# Side-chain substitutions in a minibinder against Psychrobacillus Tlp

The target is the small, acid-soluble spore protein Tlp from Psychrobacillus: MPKTKRGPNDRANSEERLKKTIRHMEAAEIAMEYAPKEDVAAIKKKNEHRAESIEELEKEIKSAEKTGLKGYL

The starting design is a 93-residue minibinder: HMSPKERKAAEEKLAKNLRTILVSGLGEEAEPALEKMSLKELGETLIQAGKERGISKKDVKAAENALKEVLKNGPSPETPQTLIAFAVKVFGF

Folding the sequences together gives this model.
């Protein structure tokens, strides 16, 4: 079990990035309500990317919990 | 022309939206202060953030005028769009 593969700083960074990405999705949803229609598709595409990033970050955080690295910080 | 009920609902929605945008752009540490702010204060905070981040004076002035119009006459279709578009330029989401 590779306990050092994700040091405490890597987990904390993933959790911080997850929170920020969720907040950016929320802000982008608001922007889409008010944006000109030609801009909505680009913002929606960014949010699709953010959703993929959230999935990846959640897997990384869950993997770190499974290896027992949670709590080193 | 908005009814008073529609105006109040639109003002509350815009304030909630600006608060969400500002938390995203300024960071979670700003949330307690932002939760206490009026619509006017939220708009002023957004405009100040744009000034600090080098947004053009033309765009800052447009956002200031849009905020003044919202506070005077309530949100119209154009004034919230101007404020939200400004926020996109400021924070890049």
């Amino acid at each position: 079990m590779p306990k050092t593969k994700r040091g405490p700083n890597d987990r904390a960074n993933s959790e911080e990035r997850l929170k920020k990405t969720i907040r950016h999705m929320e802000a982008a949803e608001i922007a889409m309500e008010y944006a000109p229609k030609e801009d909505v598709a680009a913002i929606k595409k960014k949010n699709e990317h953010r959703a993929e990033s959230i999935e990846e970050l959640e897997k990384e955080i869950k993997s770190a919990e499974k290896t027992g690295l949670k709590g080193y910080l | 022309h908005m009814s008073p009920k529609e105006r109040k609902a639109a003002e509350e929605k815009l304030a909630k939206n600006l608060r969400t945008i500002l938390v995203s752009g300024l960071g979670e540490e700003a949330e307690p202060a932002l939760e206490k702010m009026s619509l006017k204060e939220l708009g002023e905070t957004l405009i100040q953030a744009g000034k600090e981040r080098g947004i053009s004076k033309k765009d800052v002035k447009a956002a200031e005028n849009a905020l003044k119009e919202v506070l005077k006459n309530g949100p119209s279709p154009e004034t919230p769009q101007t404020l939200i578009a400004f926020a996109v330029k400021v924070f890049g989401f």

The site is a largely helical stretch of the target. Its nonpolar middle, Ala27, Ala28, Ile30 and Ala31, meets binder helices 1 and 5 and the C-terminal loop. At one end are target Lys19, Arg23 and His24, with glutamates from binder helix 2 reaching the arginine. At the other are target Glu33 and Tyr34.

All structures and binding effects described here are predicted by computation, and none is measured. Each trial is compared with the reference, meaning the best design up to that point.

## Trial 1: p.Ser24Thr/p.Ile84Lys

Binder Ser24 in helix 1 rests against target Arg23 and hydrogen-bonds to target His24, while Ile84 in helix 5 covers target Ala31 and Tyr34. The variant underperforms badly in silico and has no reliable bound arrangement. Burying a lysine charge on a nonpolar patch is a plausible cause, though the branched threonine may also fit poorly.

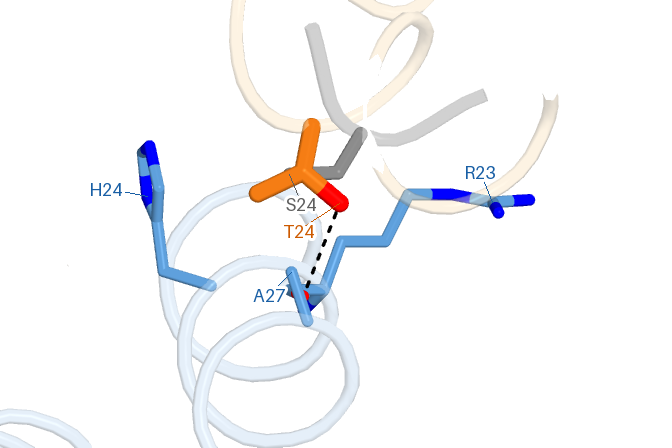
Binder p.Ser24Thr beside target Arg23, His24 and Ala27, with the old side chain gray, the new one orange and target residues blue. These views use one predicted model apiece and draw its polar contacts as dashes; the text counts only contacts that most of the models share.

## Trial 2: p.Ile21Val

Ile21, in binder helix 1, lies against target Ala27 and Ile30. With valine here, the design performs about the same in silico. The shorter side chain keeps Ala27 but no longer reaches Ile30, suggesting that isoleucine's extra carbon contributes little.

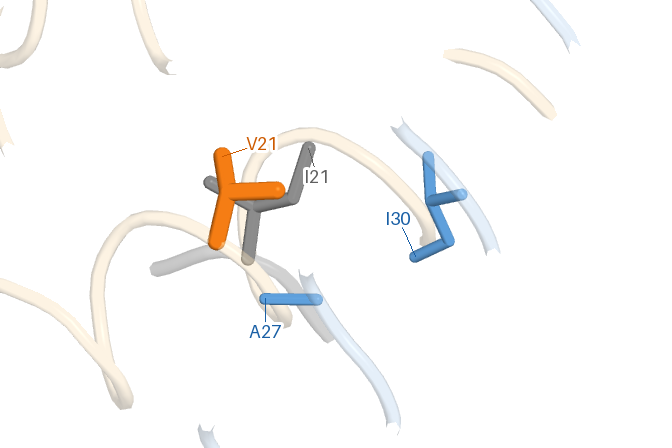
Binder p.Ile21Val with target Ala27 and Ile30.

## Trial 3: p.Ala9Lys/p.Thr20Ile

Both positions are in binder helix 1, where Ala9 has no consistent partner and Thr20 touches target Glu26 and Ile30. Predicted binding is essentially unchanged. Lys9 stays out of the interface and Ile20 meets the same two residues, so the added hydrophobicity seems to find nothing new to cover.

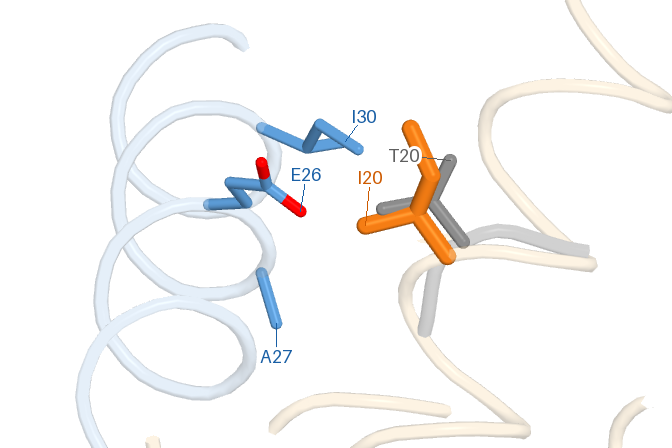
Binder p.Thr20Ile near target Glu26, Ala27 and Ile30.

## Trial 4: p.Glu31Gln/p.Ile84Tyr

Glu31 in binder helix 2 forms a salt bridge with target Arg23, and binder Ile84 sits on target Ala31 and Tyr34. This variant is expected to be a weaker binder, and it cannot be placed on the target with confidence. Glutamine removes a complementary charge and tyrosine may be too bulky, but their effects cannot be separated.

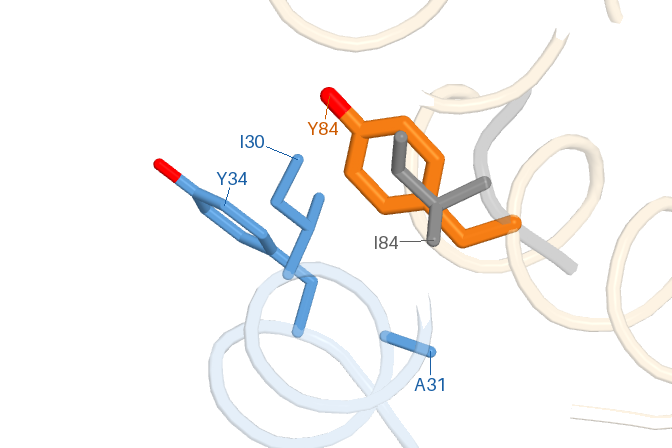
Binder p.Ile84Tyr with target Ile30, Ala31 and Tyr34.

## Trial 5: p.Ser24Asp/p.Phe93Trp

Binder Ser24 contacts target Arg23 and His24, while Phe93, at the end of the binder's terminal loop, lies over target Ala27 and Ala28. In silico, the pair comes out level with the reference.

Asp24 keeps the hydrogen bond to His24 and touches Ala27. Trp93 spreads further, onto target His24, Ala31 and Ile43, and makes a backbone hydrogen bond to target Lys46. Meanwhile binder Ile21 loses target Ala27 and binder Glu28 loses its packing against target Lys19, so gains and losses may cancel.

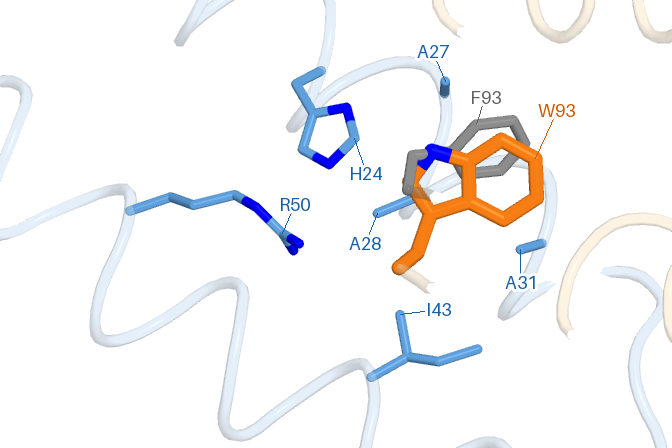
Binder p.Phe93Trp among target His24, Ala27, Ala28, Ala31, Ile43 and Arg50.

## Trial 6: p.Ile21Met

Binder Ile21 presents a branched side chain to target Ala27 and Ile30. The methionine version outperforms it in silico and becomes the reference. Met21 has the same partners, and binder Phe93 now also reaches target His24. A longer, flexible chain probably settles onto this surface more easily than β-branched isoleucine or valine.

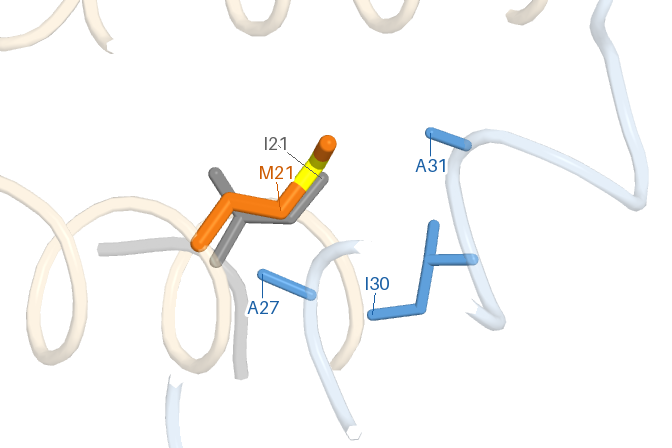
Binder p.Ile21Met against target Ala27, Ile30 and Ala31.

## Trial 7: p.Glu28Tyr

In the reference, Glu28 of binder helix 2 lies along target Lys19 and forms salt bridges with it and with target Arg23. The substituted design is expected to be a weaker binder. Tyr28 still touches Lys19, but a neutral ring cannot replace either ion pair, which likely accounts for the drop.

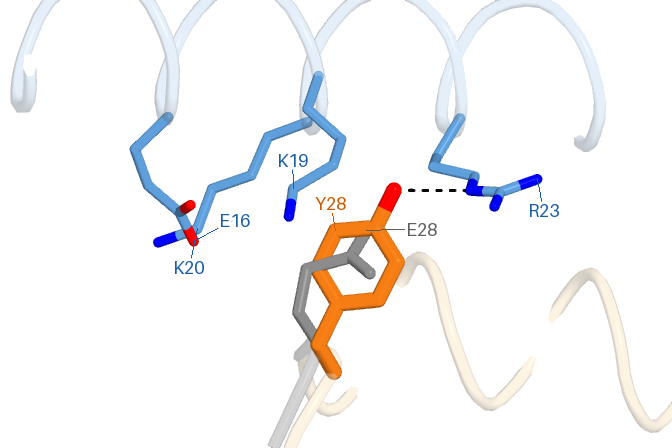
Binder p.Glu28Tyr near target Glu16, Lys19, Lys20 and Arg23.

## Trial 8: p.Ser24Ala

This substitution removes the hydroxyl of binder Ser24, which touches target Arg23 and hydrogen-bonds to target His24. The result is expected to be a stronger binder, and Ala24 joins Met21 in the reference. Alanine nestles against both target residues, with a backbone hydrogen bond to His24. Its methyl group may fill the space without the cost of stripping water from a hydroxyl.

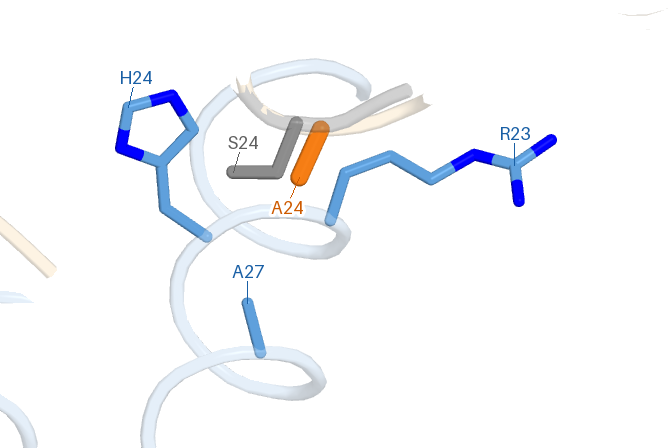
Binder p.Ser24Ala beside target Arg23, His24 and Ala27.

## Trial 9: p.Lys13Arg/p.Glu31Trp

Binder Lys13 in helix 1 pairs with target Glu33, and binder Glu31 with target Arg23. The variant roughly matches the reference in silico and is not kept. Arg13 preserves its salt bridge, whereas Trp31 makes no lasting contact. The Glu31 bridge therefore looks dispensable, unless the arginine is compensating for it.

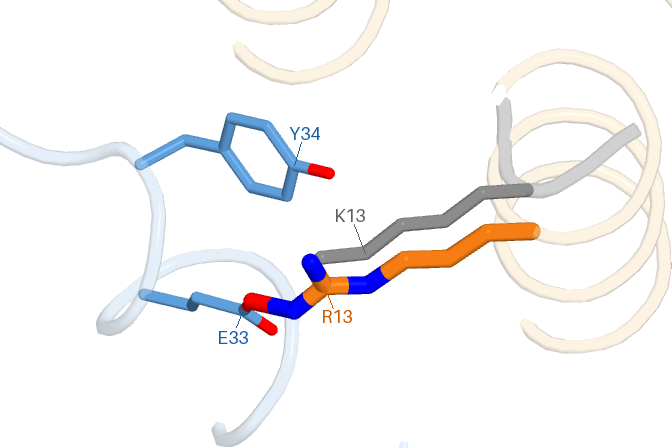
Binder p.Lys13Arg with target Glu33 and Tyr34.

## Trial 10: p.Glu31Lys/p.Phe93Leu

Binder Glu31 pairs with target Arg23. Binder Phe93 covers target His24, Ala27 and Ala28, with a backbone hydrogen bond to Lys46. Together the substitutions underperform in silico.

Lys31 puts a positive charge next to Arg23, and repulsion could cost more than simply losing the bridge. The smaller Leu93 gives up Ala28 and its backbone bond moves to target Arg50, so either change may contribute.

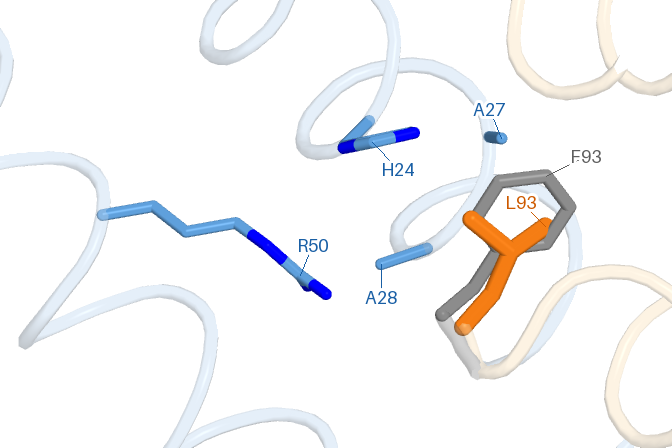
Binder p.Phe93Leu with target His24, Ala27, Ala28 and Arg50.

## Trial 11: p.Gly92Asn

Gly92, in the binder's terminal loop, only grazes target Lys46 and Arg50. Asparagine makes no appreciable difference to predicted binding, so glycine stays. Asn92 forms a backbone hydrogen bond to Arg50, but such a bond at the edge of a site may offer little over one to water.

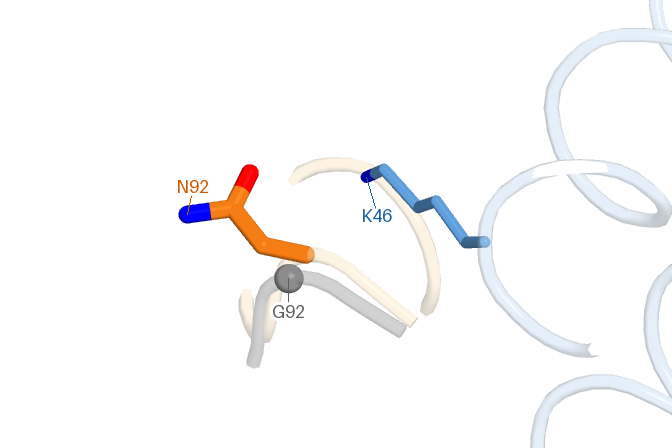
Binder p.Gly92Asn near target Lys46.

## Trial 12: p.Thr20Trp

Binder Thr20 now leans on target Ile30 alone. With tryptophan, the design underperforms in silico. Trp20 keeps Ile30 and adds both packing and a hydrogen bond with target Glu26, so the contacts do not explain the loss. Since isoleucine is tolerated in trial 3, strain from the much larger ring is one possibility.

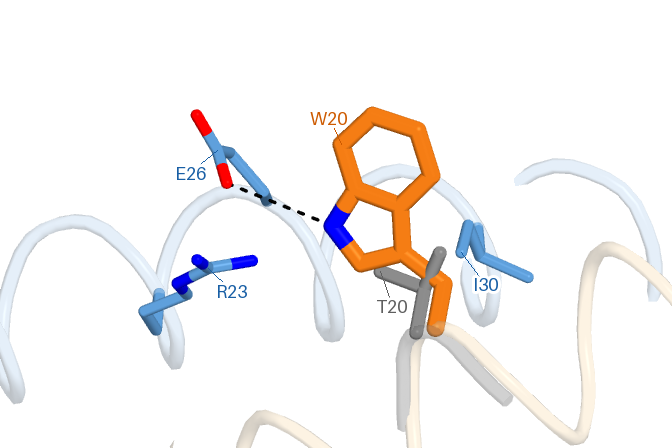
Binder p.Thr20Trp beside target Arg23, Glu26 and Ile30.

## Trial 13: p.Ala33Glu/p.Ala87Asn

Neither Ala33 in binder helix 2 nor Ala87 in helix 5 consistently touches the target. The variant is expected to bind about as well as the reference, which is retained. Both new side chains also stay clear of the target, presumably the reason they matter so little.

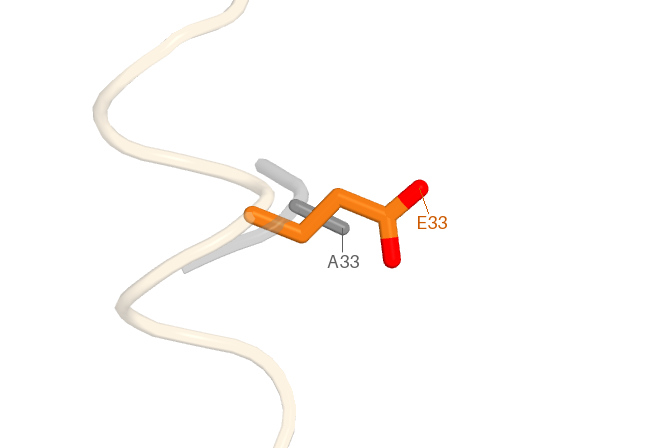
Binder p.Ala33Glu, with no target residue near enough to draw.

## Trial 14: p.Pro80Trp/p.Ala85Met

In binder helix 5, Pro80 rests on target Tyr34, while Ala85 has no regular partner. This pair outperforms the reference in silico, and both substitutions are carried forward.

Trp80 lies against Tyr34 and hydrogen-bonds to it. Met85 reaches Ala35 and Pro36 in a target loop and Asp39 in the following helix, and binder Gln81 shifts its packing from Tyr34 to Pro36. The wider footprint probably explains the gain, though neither substitution is tested alone.

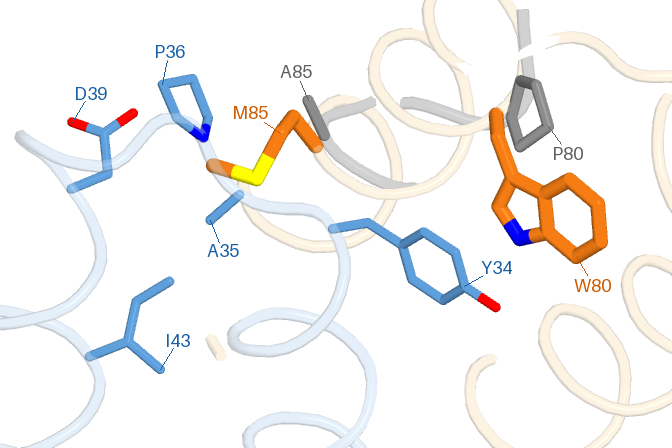
Binder p.Pro80Trp/p.Ala85Met with target Tyr34, Ala35, Pro36, Asp39 and Ile43.

## Trial 15: p.Asn17Asp/p.Phe93Trp

Asn17 in binder helix 1 touches target Ile30 and hydrogen-bonds to Tyr34. Binder Phe93 covers target His24 and Ala27, with a backbone bond to Arg50. The variant is expected to be a much weaker binder.

Asp17 keeps both contacts but brings a charge beside nonpolar Ile30. Trp93 touches only Ala27, unlike its broad fit in trial 5, and binder Gly92 loses a backbone bond to Arg50. Charge burial, a displaced terminal loop or both could be responsible.

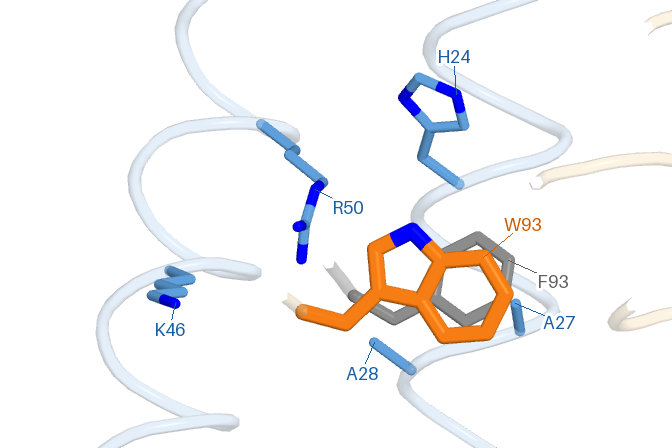
Binder p.Phe93Trp near target His24, Ala27, Ala28, Lys46 and Arg50.

## Trial 16: p.Asn17Tyr/p.Phe91Thr

Binder Asn17 spans target Ile30 and Tyr34, whereas Phe91 in helix 5 just brushes target His24. In silico this design underperforms by a wide margin, and its position on the target is uncertain. Tyrosine may overfill the asparagine's space, and removing the Phe91 ring could loosen the binder's own packing.

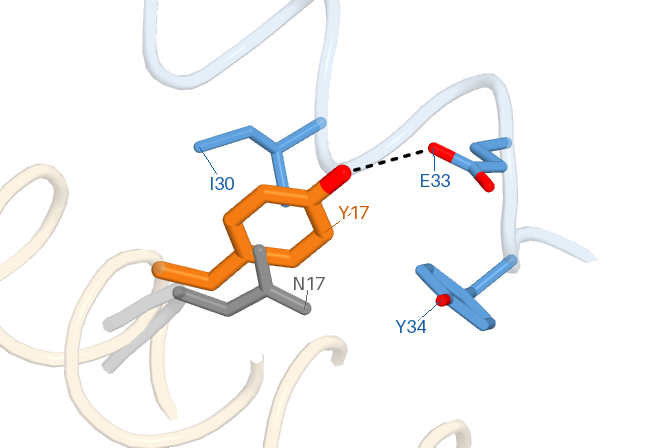
Binder p.Asn17Tyr with target Ile30, Glu33 and Tyr34.

## Trial 17: p.Asn17Ser/p.Val23Phe

Along binder helix 1, Asn17 engages target Ile30 and Tyr34, and Val23 makes glancing contact with target Arg23. A much weaker binder is expected from this pair. Ser17 hardly reaches either partner. Phe23 settles against Arg23, but binder Glu31 loses its salt bridge there. Serine seems too short, and the ring may also disturb the arginine.

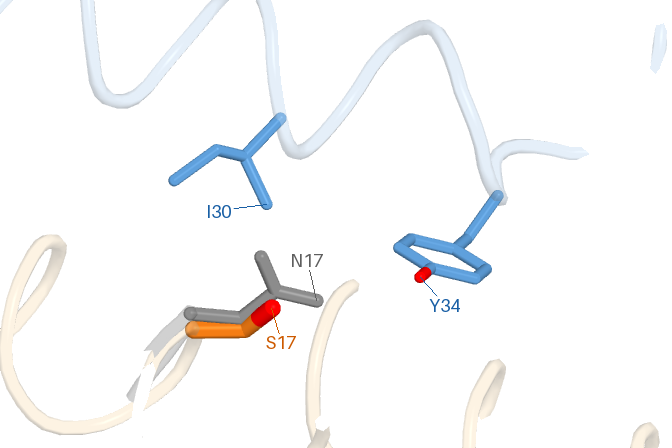
Binder p.Asn17Ser beside target Ile30 and Tyr34.

## Trial 18: p.Asn17Leu/p.Gln81Ser

Binder Asn17 contacts target Ile30 and Tyr34, while Gln81 in helix 5 hydrogen-bonds to the Tyr34 backbone and rests on target Pro36. The variant underperforms heavily in silico.

Leu17 touches Tyr34 without a hydrogen bond, and Ser81 only skims target Tyr34, Ala35 and Pro36. Binder Lys13 and Glu31 lose their salt bridges, and binder Met21 loses target Ile30. Such scattered losses suggest that the whole binder shifts once the two amides are gone.

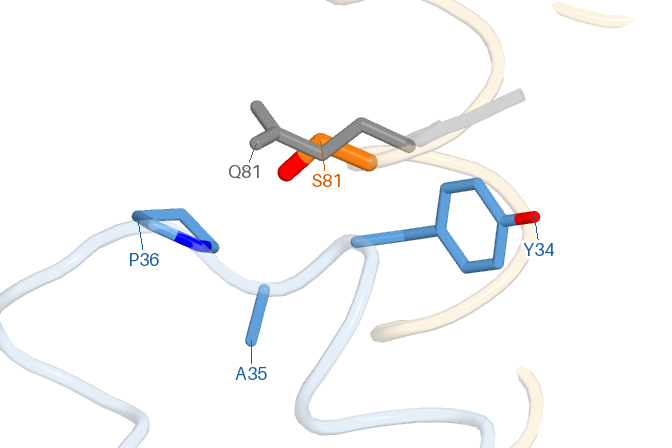
Binder p.Gln81Ser with target Tyr34, Ala35 and Pro36.

## The final design and what the target wants

The best design carries p.Ile21Met/p.Ser24Ala/p.Pro80Trp/p.Ala85Met: HMSPKERKAAEEKLAKNLRTMLVAGLGEEAEPALEKMSLKELGETLIQAGKERGISKKDVKAAENALKEVLKNGPSPETWQTLIMFAVKVFGF

It is expected to be a much stronger binder than the starting design, and its interface is modelled with confidence.

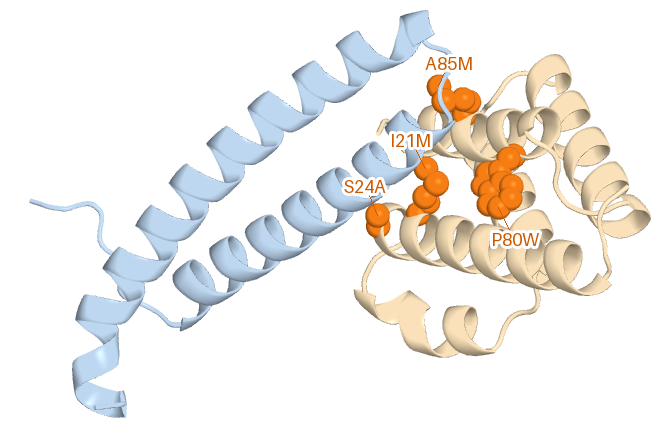
The final complex, with the target pale blue, the binder pale orange and side chains that differ from the start as orange spheres.

Over the middle of the target helix, the predictions favor nonpolar side chains of matched size: flexible methionine at binder position 21, small alanine at 24 and a modest residue at 20. Binder Ile84 and Phe93 complete this surface, although they are only ever changed alongside other positions.

Around target Tyr34 and the adjoining loop, they favor binder Trp80 and Met85 together, with the amides of Asn17 and Gln81. Every variant lacking Asn17 fares far worse, which argues for keeping it, though each also carries a second substitution. At the edges, the favored charges are complementary, with binder Glu28 facing target Arg23 and lysine or arginine at 13 facing target Glu33. Binder Glu31 appears more negotiable.

The predictions disfavor tryptophan at binder position 20 and tyrosine in place of the acid at 28. Less certainly, they disfavor a positive charge at 31 and lysine or tyrosine at 84. Extra contacts alone do not guarantee better predicted binding, so a larger side chain should be judged by how the rest of the interface responds.